The binder covers a mostly helical surface of an antitoxin Xre/MbcA/ParS toxin-binding domain-containing protein from Pseudomonas. This surface mixes nonpolar side chains with acidic and basic ones, and a three-helix minibinder of 69 residues lies across it.

Target sequence: MLHDLVHEGLPFEYLDRIASLLQAQRVVITKAICIAPSTLARRAIAGRFNAVESDRLVALVAVFEEALSLFENDVAAATEWMSSPVRGLGSKCPLDMLGTRVETKAVFDFIGQLERGVLV

Starting binder: MSESKREFSEARERLADLLENGGSKSEVKRAKRRVSVAADAYFDDLKSERPEALDALIASIEARIEAAQ

The two are predicted to dock like this:
């Protein structure tokens, strides 16, 4: 019973909180979590996201926190970087790499390499 | 949550120290493995502790942005 409550989706209100945090439009977030417009409308009515969408929202914010460190807490720069193709990530946007653990780990690893300035 | 995040940060700092100070290839390899294992633990905690994990991340980010002003 308690596990069911913990694994239920995040309240829909987190969408605008996260968009505001990134100083980005809502569509940046909904594209990153791979939710179609019709599905998003159903989530708004339901009041929450499903489990997979919620996992991606959490991963998005975790990667954003790491990107902020890279850009010295410049929100606009971090958000722009996450929305742009990155050559070191196979020309994928970091926001497009939240769907699997392997991809998300690759983003964290790459940011760590950039922060060291070594990129060896 | 905070423990797995702390371990992840420590593993990454150890790796960074070894790379900056010329750690041996075997030291670097072990540190990279430690980072990979710590990342899995952190991501497992993120998945199992949703809304709490997200609230903690948002609070951390907000504090950093406020401090930078």
């Amino acid at each position: 019973m308690l596990h069911d409550l913990v694994h239920e989706g995040l309240p829909f209100e987190y969408l605008d909180r996260i968009a505001s945090l990134l100083q980005a439009q809502r569509v940046v977030i909904t594209k990153a979590i791979c939710i179609a417009p019709s599905t998003l409308a159903r989530r708004a009515i339901a009041g929450r996201f499903n489990a997979v969408e919620s996992d991606r929202l959490v991963a998005l914010v975790a990667v954003f926190e790491e990107a902020l460190s890279l850009f010295e807490n410049d929100v606009a720069a971090a958000t722009e970087w996450m929305s742009s193709p990155v050559r070191g990530l196979g020309s994928k946007c970091p926001l497009d790499m939240l769907g699997t653990r392997v991809e998300t780990k690759a983003v964290f690893d790459f940011i760590g390499q950039l922060e060291r300035g070594v990129l060896v | 949550m905070s423990e797995s995040k702390r371990e992840f940060s420590e593993a990454r700092e150890r790796l960074a120290d070894l790379l900056e100070n010329g750690g041996s290839k075997s030291e670097v390899k072990r540190a990279k493995r430690r980072v990979s294992v710590a990342a899995d633990a952190y991501f497992d905690d993120l998945k199992s502790e949703r809304p709490e994990a997200l609230d903690a991340l948002i609070a951390s980010i907000e504090a950093r942005i406020e401090a930078a002003q």

The binder's first helix runs past target Glu66, Phe108 and Arg116. Its second faces target Arg101 and Lys105, and its third follows a stretch that includes target Tyr14, Val58, Val61 and Glu65.

All structures and effects here come from computation, with none measured by experiment. Each mutant carries substitutions in the binder and is compared with the current lead, initially the starting design.

## Mutant 1: F43Q + R64E

The predicted call on F43Q + R64E is much weaker binding. No reliable complex emerges, so only the original contacts can guide us. Binder Phe43 rests against target Arg101, Thr104, Lys105 and Phe108, while binder Arg64 hydrogen-bonds to target Ser69, Asn73 and the Glu65 backbone. Losing the ring and placing an acid near Glu65 could each be costly.

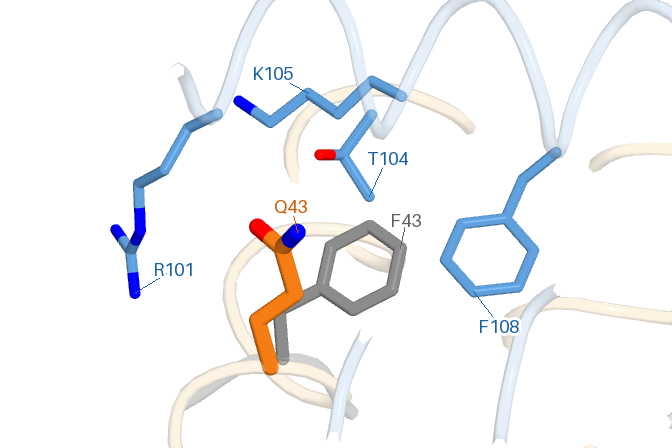
F43Q beside target Arg101, Thr104, Lys105 and Phe108, with the old side chain gray, the new one orange and target residues blue. These views use one predicted model apiece and draw its polar contacts as dashes; the text counts only contacts that most of the models share.

## Mutant 2: Y42L

Consider Y42L, which is predicted to hurt binding badly. Binder Tyr42 only grazes target Ala62, Glu65 and Phe108, yet with leucine the binder cannot be placed with any certainty. Such light contacts do not explain the loss; the ring may help hold the binder's own helices in shape.

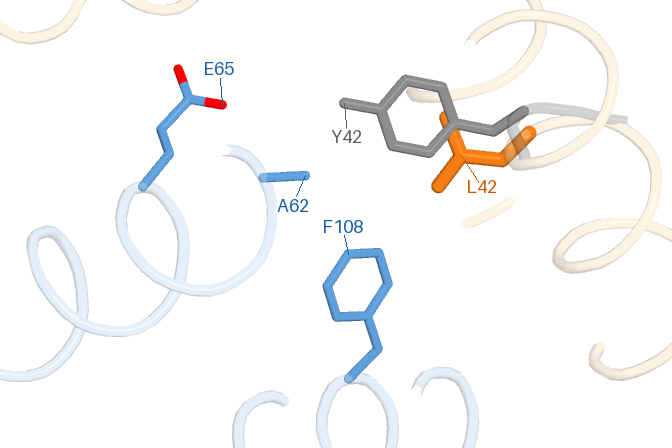
Y42L with target Ala62, Glu65 and Phe108.

## Mutant 3: A39P + R50K

After A39P + R50K, the binder is predicted to bind more loosely. Binder Pro39 has little of alanine's contact with target Lys105, and binder Ser36 loses its hydrogen bond to that lysine. Binder Lys50 keeps arginine's salt bridge to target Asp55. Proline lacks the backbone NH a helix needs, making it the likelier culprit, though the two changes are not separated.

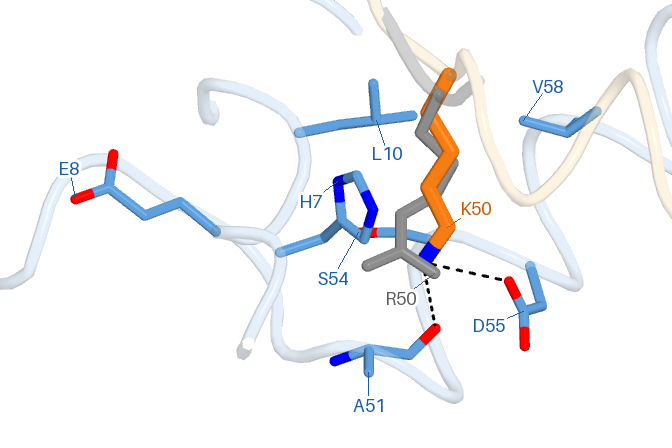
R50K with target His7, Leu10, Ala51, Ser54, Asp55 and Val58.

## Mutant 4: R12A

The modelled interaction of R12A loses much of the current lead's strength. Binder Arg12 forms a salt bridge with target Glu66, and with alanine there is no dependable binding arrangement. A methyl group supplies neither charge nor reach, which suggests that the arginine anchors the first helix.

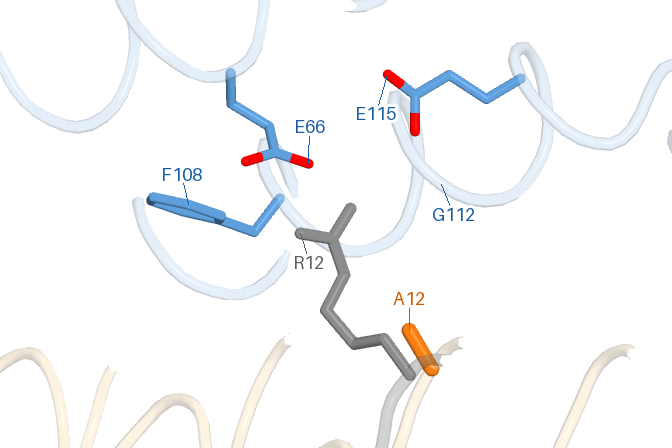
R12A laid onto the earlier design's pose, with target Glu66, Phe108, Gly112 and Glu115.

## Mutant 5: L46M + R64T

If the binder undergoes L46M + R64T, its complex is expected to form far less readily. Binder Met46 meets target Val58 just as leucine does. Binder Thr64 merely leans on target Asn73, giving up arginine's hydrogen bonds to target Glu65, Ser69 and Asn73. Threonine is probably too short for this polar cluster, although methionine may share the blame.

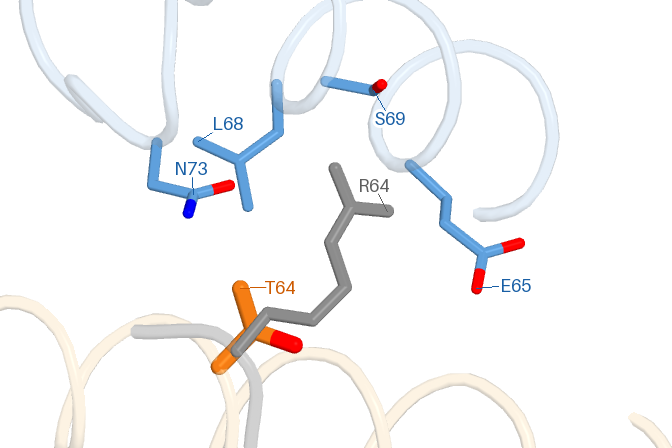
R64T with target Glu65, Leu68, Ser69 and Asn73.

## Mutant 6: L19Y

With L19Y, the predicted association seems to hold. Binder Leu19 only brushes target Arg116, whereas tyrosine lies against it. Aromatic rings often pair well with arginine, but this added contact at the rim brings no evident benefit, and the substitution is not kept.

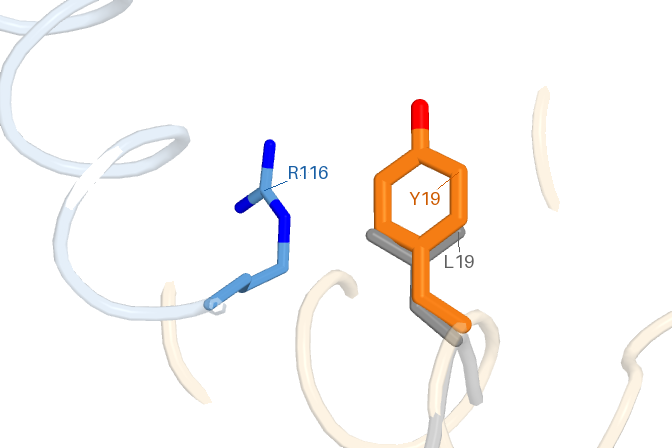
L19Y beside target Arg116.

## Mutant 7: A16G

The predicted call on A16G is enhanced binding. Binder Ala16 presses against target Arg116, and glycine leaves only a faint contact. Removing the methyl group may give the arginine room to settle, though no new interaction accounts for the gain. This mutant becomes the current lead.

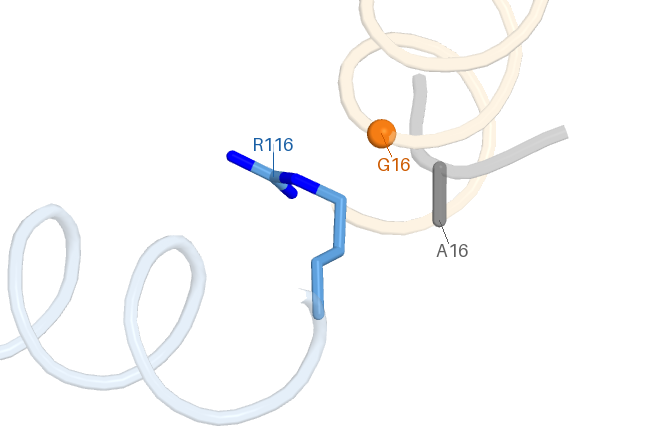
A16G beside target Arg116.

## Mutant 8: R12K + D55I

Consider R12K + D55I, which is predicted to hurt binding severely. Binder Lys12 keeps the salt bridge to target Glu66 and adds one to target Glu115. Binder Ile55 touches target Tyr14 but cannot reproduce aspartate's hydrogen bond to it, or its salt bridge to target Arg17. The second helix also loses contacts with target Arg101 and Lys105. The missing aspartate is a plausible cause, but lysine is not cleared.

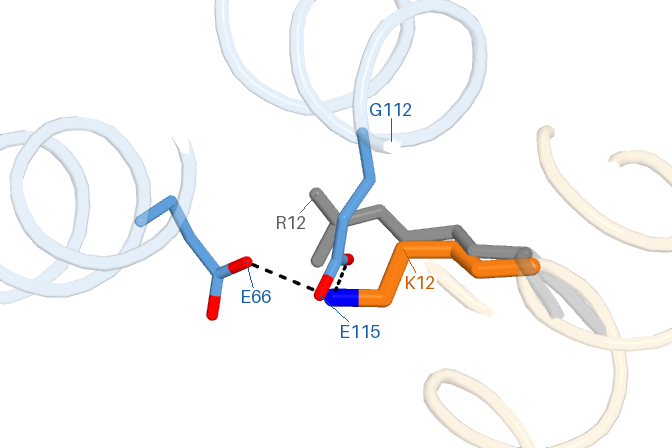
R12K with target Glu66, Gly112 and Glu115, the old binder laid onto the new pose.

## Mutant 9: F8M + D44P

After F8M + D44P, the binder is expected to bind far more loosely. In the current lead, binder Phe8 meets target Phe108 and binder Asp44 pairs with target Arg101; the mutant has no trustworthy placement. Methionine gives up an aromatic pairing, while proline removes a charge and may distort the second helix. Either could be responsible.

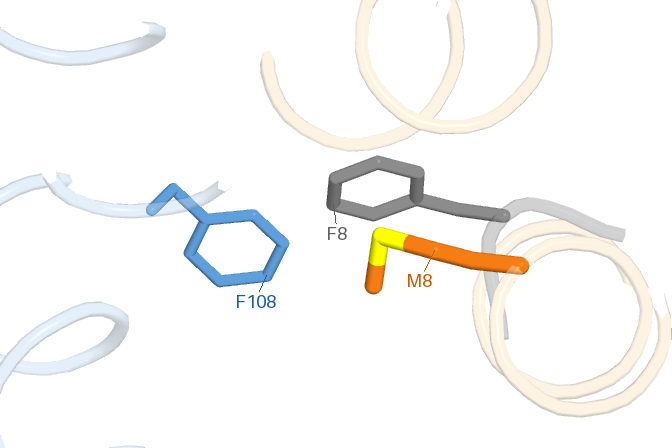
F8M beside target Phe108.

## Mutant 10: S9Y + R64K

The modelled interaction of S9Y + R64K gains strength over the current lead. Binder Ser9 has no lasting target contact, but tyrosine reaches target Glu66, lying against it and forming a hydrogen bond. Binder Lys64 trades arginine's bonds to target Asn73 and the Glu65 backbone for a salt bridge with Glu65. Binder Arg12 also gains a bridge to target Glu115.

Both substitutions appear to suit this acidic region, and they carry forward together, their separate shares unknown.

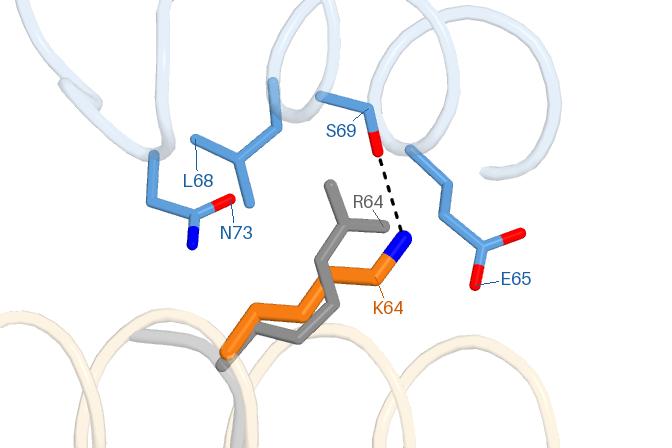
R64K with target Glu65, Leu68, Ser69 and Asn73.

## Mutant 11: L19Q + A68S

If the binder undergoes L19Q + A68S, its complex is expected to form about as readily. Neither leucine nor glutamine at binder position 19 engages the target consistently, and binder Ser68 skims target Asn73 as alanine does. These peripheral sites seem to tolerate polar side chains, and the current lead stands.

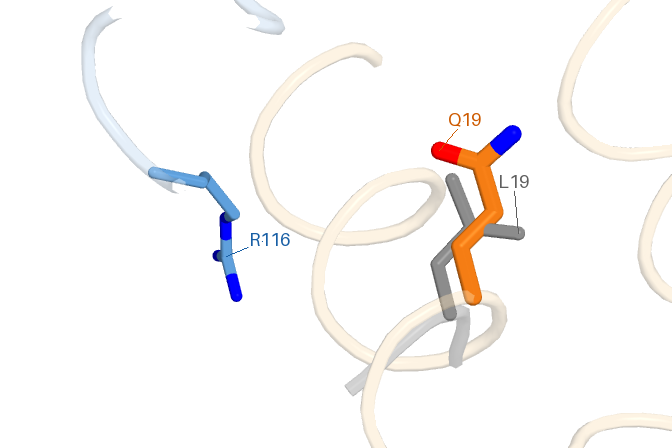
L19Q with target Arg116.

## Mutant 12: Y42Q + L46D

With Y42Q + L46D, the predicted association deteriorates sharply. In the current lead, binder Tyr42 rests on target Phe108 and binder Leu46 on target Val58. The mutant finds no convincing fit. Burying a charge against valine is probably expensive, and Y42L already suggests that the tyrosine is hard to replace.

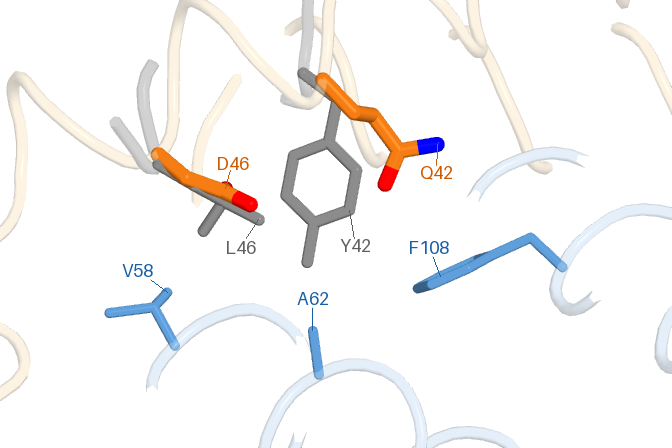
Y42Q + L46D laid onto the earlier design's pose, with target Val58, Ala62 and Phe108.

## Mutant 13: A39F + R50K

The predicted call on A39F + R50K is enhanced binding. Binder Ala39 reaches only target Lys105, while phenylalanine spreads across target Arg101, Thr104, Lys105 and Phe108. Binder Phe43 exchanges its contact with Lys105 for one with target Ala59, and binder Lys50 preserves the bridge to target Asp55.

The new ring plausibly covers the nonpolar stems of the basic side chains. R50K also appears in mutant 3, hinting that position 39 makes the difference, although the backgrounds differ. Both substitutions join the current lead.

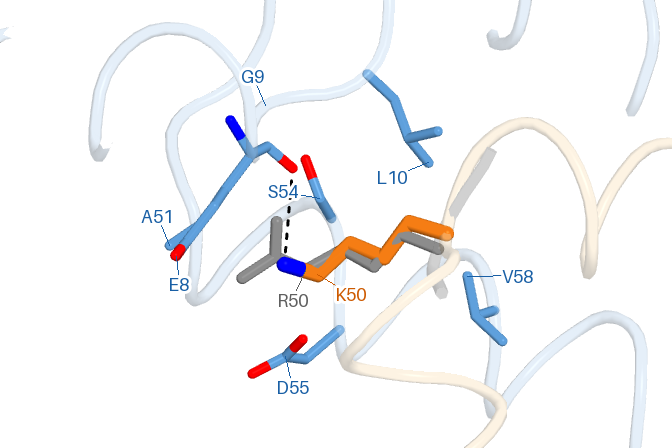
R50K with target Leu10, Ala51, Ser54, Asp55 and Val58.

## Mutant 14: D40L + L57E

Consider D40L + L57E, which is predicted to hurt binding greatly. Binder Leu40 loses aspartate's salt bridges to target Arg101 and Lys105. Binder Glu57 abandons leucine's contacts with target Val61 and Ala62 and brings a negative charge near target Glu65. Each looks mismatched: one is nonpolar beside basic residues, the other acidic beside an acid.

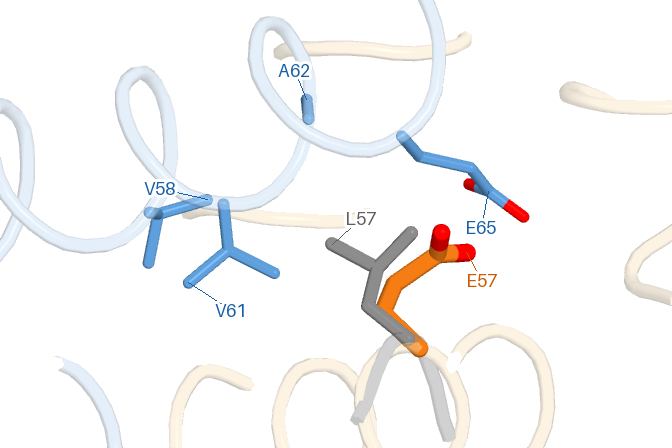
L57E with target Val58, Val61, Ala62 and Glu65.

## Mutant 15: E20N + F39Y

After E20N + F39Y, the binder is predicted to bind about as before. Binder Asn20 loses glutamate's salt bridge to target Arg116. Binder Tyr39 keeps most of the ring contacts and hydrogen-bonds to the backbone of target Arg101 and Lys105, while binder Ser36 and Asp40 lose their links to Lys105. Gains and losses may cancel, and neither substitution is kept.

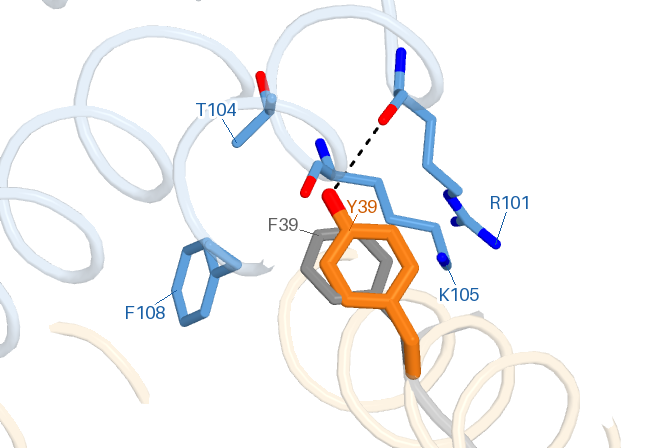
F39Y with target Arg101, Thr104, Lys105 and Phe108.

## Mutant 16: K5S + F43M

The modelled interaction of K5S + F43M falls far below the current lead in strength. Binder Ser5 cannot maintain lysine's salt bridge to target Glu65. Binder Met43 retains target Arg101 but loses target Ala59, Thr104 and Phe108. As with F43Q, a flexible chain seems a poor stand-in for the ring, though both mutants carry a second change.

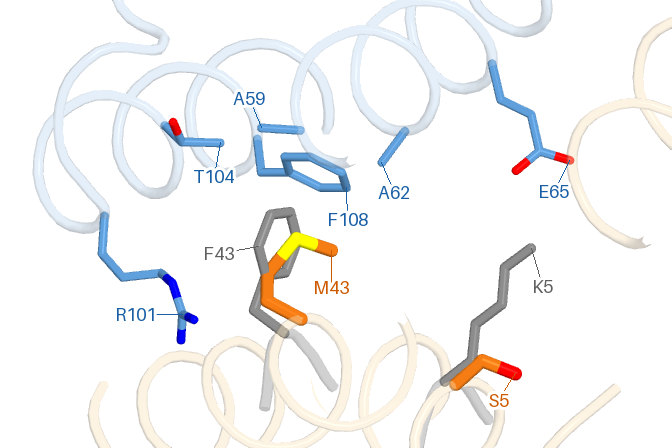
K5S + F43M with target Ala59, Ala62, Glu65, Arg101, Thr104 and Phe108.

## Mutant 17: E20M + F39Y

If the binder undergoes E20M + F39Y, its complex is expected to form about as readily. Binder Tyr39 again bonds to the target backbone. Binder Met20 only grazes target Arg116 and Val120, and binder Glu13, Asp17 and position 20 all lose their bridges to Arg116. Those bridges appear dispensable, at least alongside Tyr39. The current lead stays.

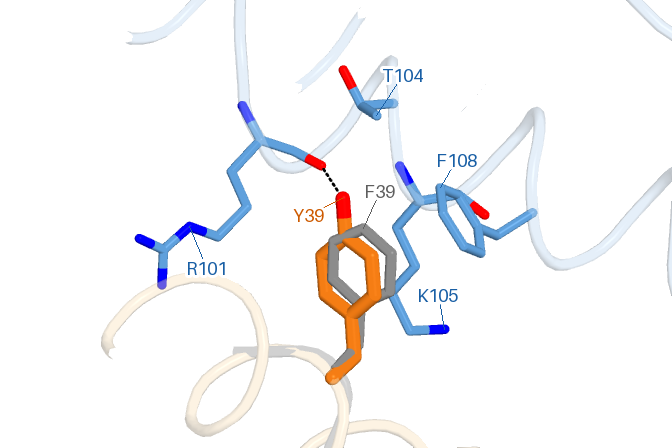
F39Y beside target Arg101, Thr104, Lys105 and Phe108.

## Mutant 18: L46F + L54M

With L46F + L54M, the predicted association seems to deteriorate. Binder Phe46 still meets target Val58, and binder Met54 adds target Leu57 to leucine's partners, target Leu10, Tyr14, Val58 and Val61. However, binder Phe43 slips off target Arg101, and binder Lys47 and Lys50 no longer nestle against target Asp55. The bulkier or longer side chains may be displacing their neighbours.

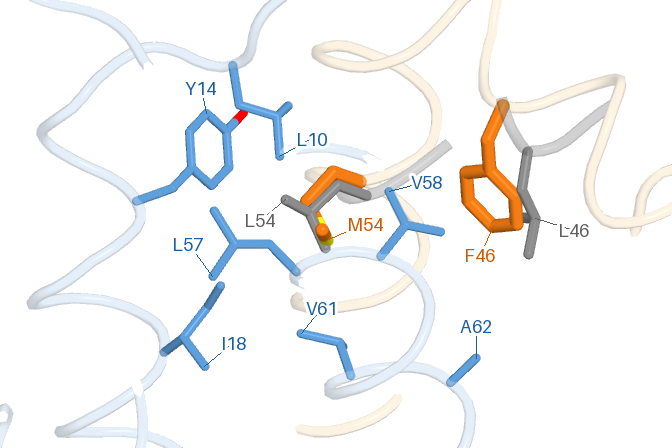
L46F + L54M with target Leu10, Tyr14, Leu57, Val58, Val61 and Ala62.

## Mutant 19: D44E

The predicted call on D44E is no real change in binding. Binder Glu44 keeps the salt bridge to target Arg101 and lies along its side chain, but binder Ser36 and Asp40 lose their bonds to target Lys105. The longer acid seems to exchange one contact for another, and it is not adopted.

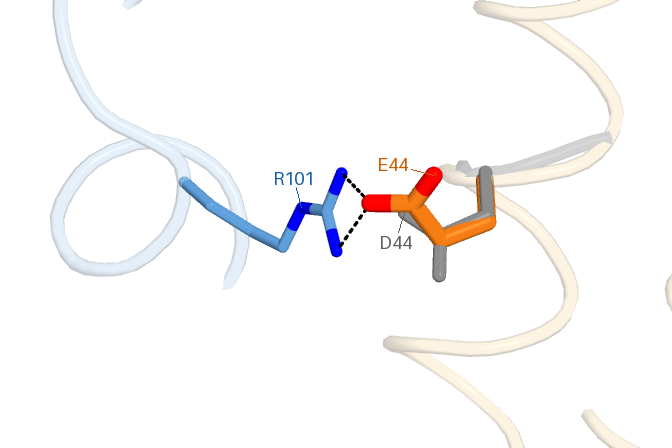
D44E beside target Arg101.

## The resulting design

The best design overall is mutant 13, which carries S9Y + A16G + A39F + R50K + R64K. It is predicted to bind far better than the starting binder, with a confidently modelled interface.

Final binder: MSESKREFYEARERLGDLLENGGSKSEVKRAKRRVSVAFDAYFDDLKSEKPEALDALIASIEAKIEAAQ

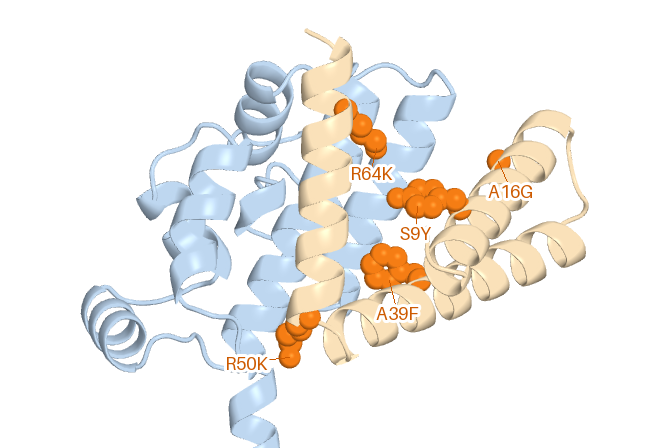
The whole final complex, with the target pale blue, the binder pale orange and side chains that differ from the start as orange spheres.

## What this target wants

The predictions favor aromatic rings at binder positions 39 and 43, over the patch formed by target Arg101, Thr104 and Phe108, with acids at binder 40 and 44 to meet the nearby positive charges. Binder Tyr42 is worth keeping despite its sparse contacts, and binder Phe8 also covers target Phe108.

Around target Glu65 and Glu66, they favor long basic side chains, namely binder Lys5, Arg12 and Lys64, together with the hydrogen-bonding Tyr9. The target's nonpolar stretch around Val58 and Val61 suits leucines at binder 46, 54 and 57. Flanking it, binder Lys50 pairs with target Asp55, and binder Asp55 with target Tyr14 and Arg17. Glycine is preferred to alanine at binder 16, while positions 19, 20 and 68 look permissive.

The models argue against prolines in the second helix, acids facing target Val58 or Glu65, and replacing binder Arg12 with alanine or Tyr42 with leucine. Many of these preferences rest on paired substitutions, so the support is most direct for binder Arg12, Gly16 and Tyr42, where single changes decide the predicted outcome.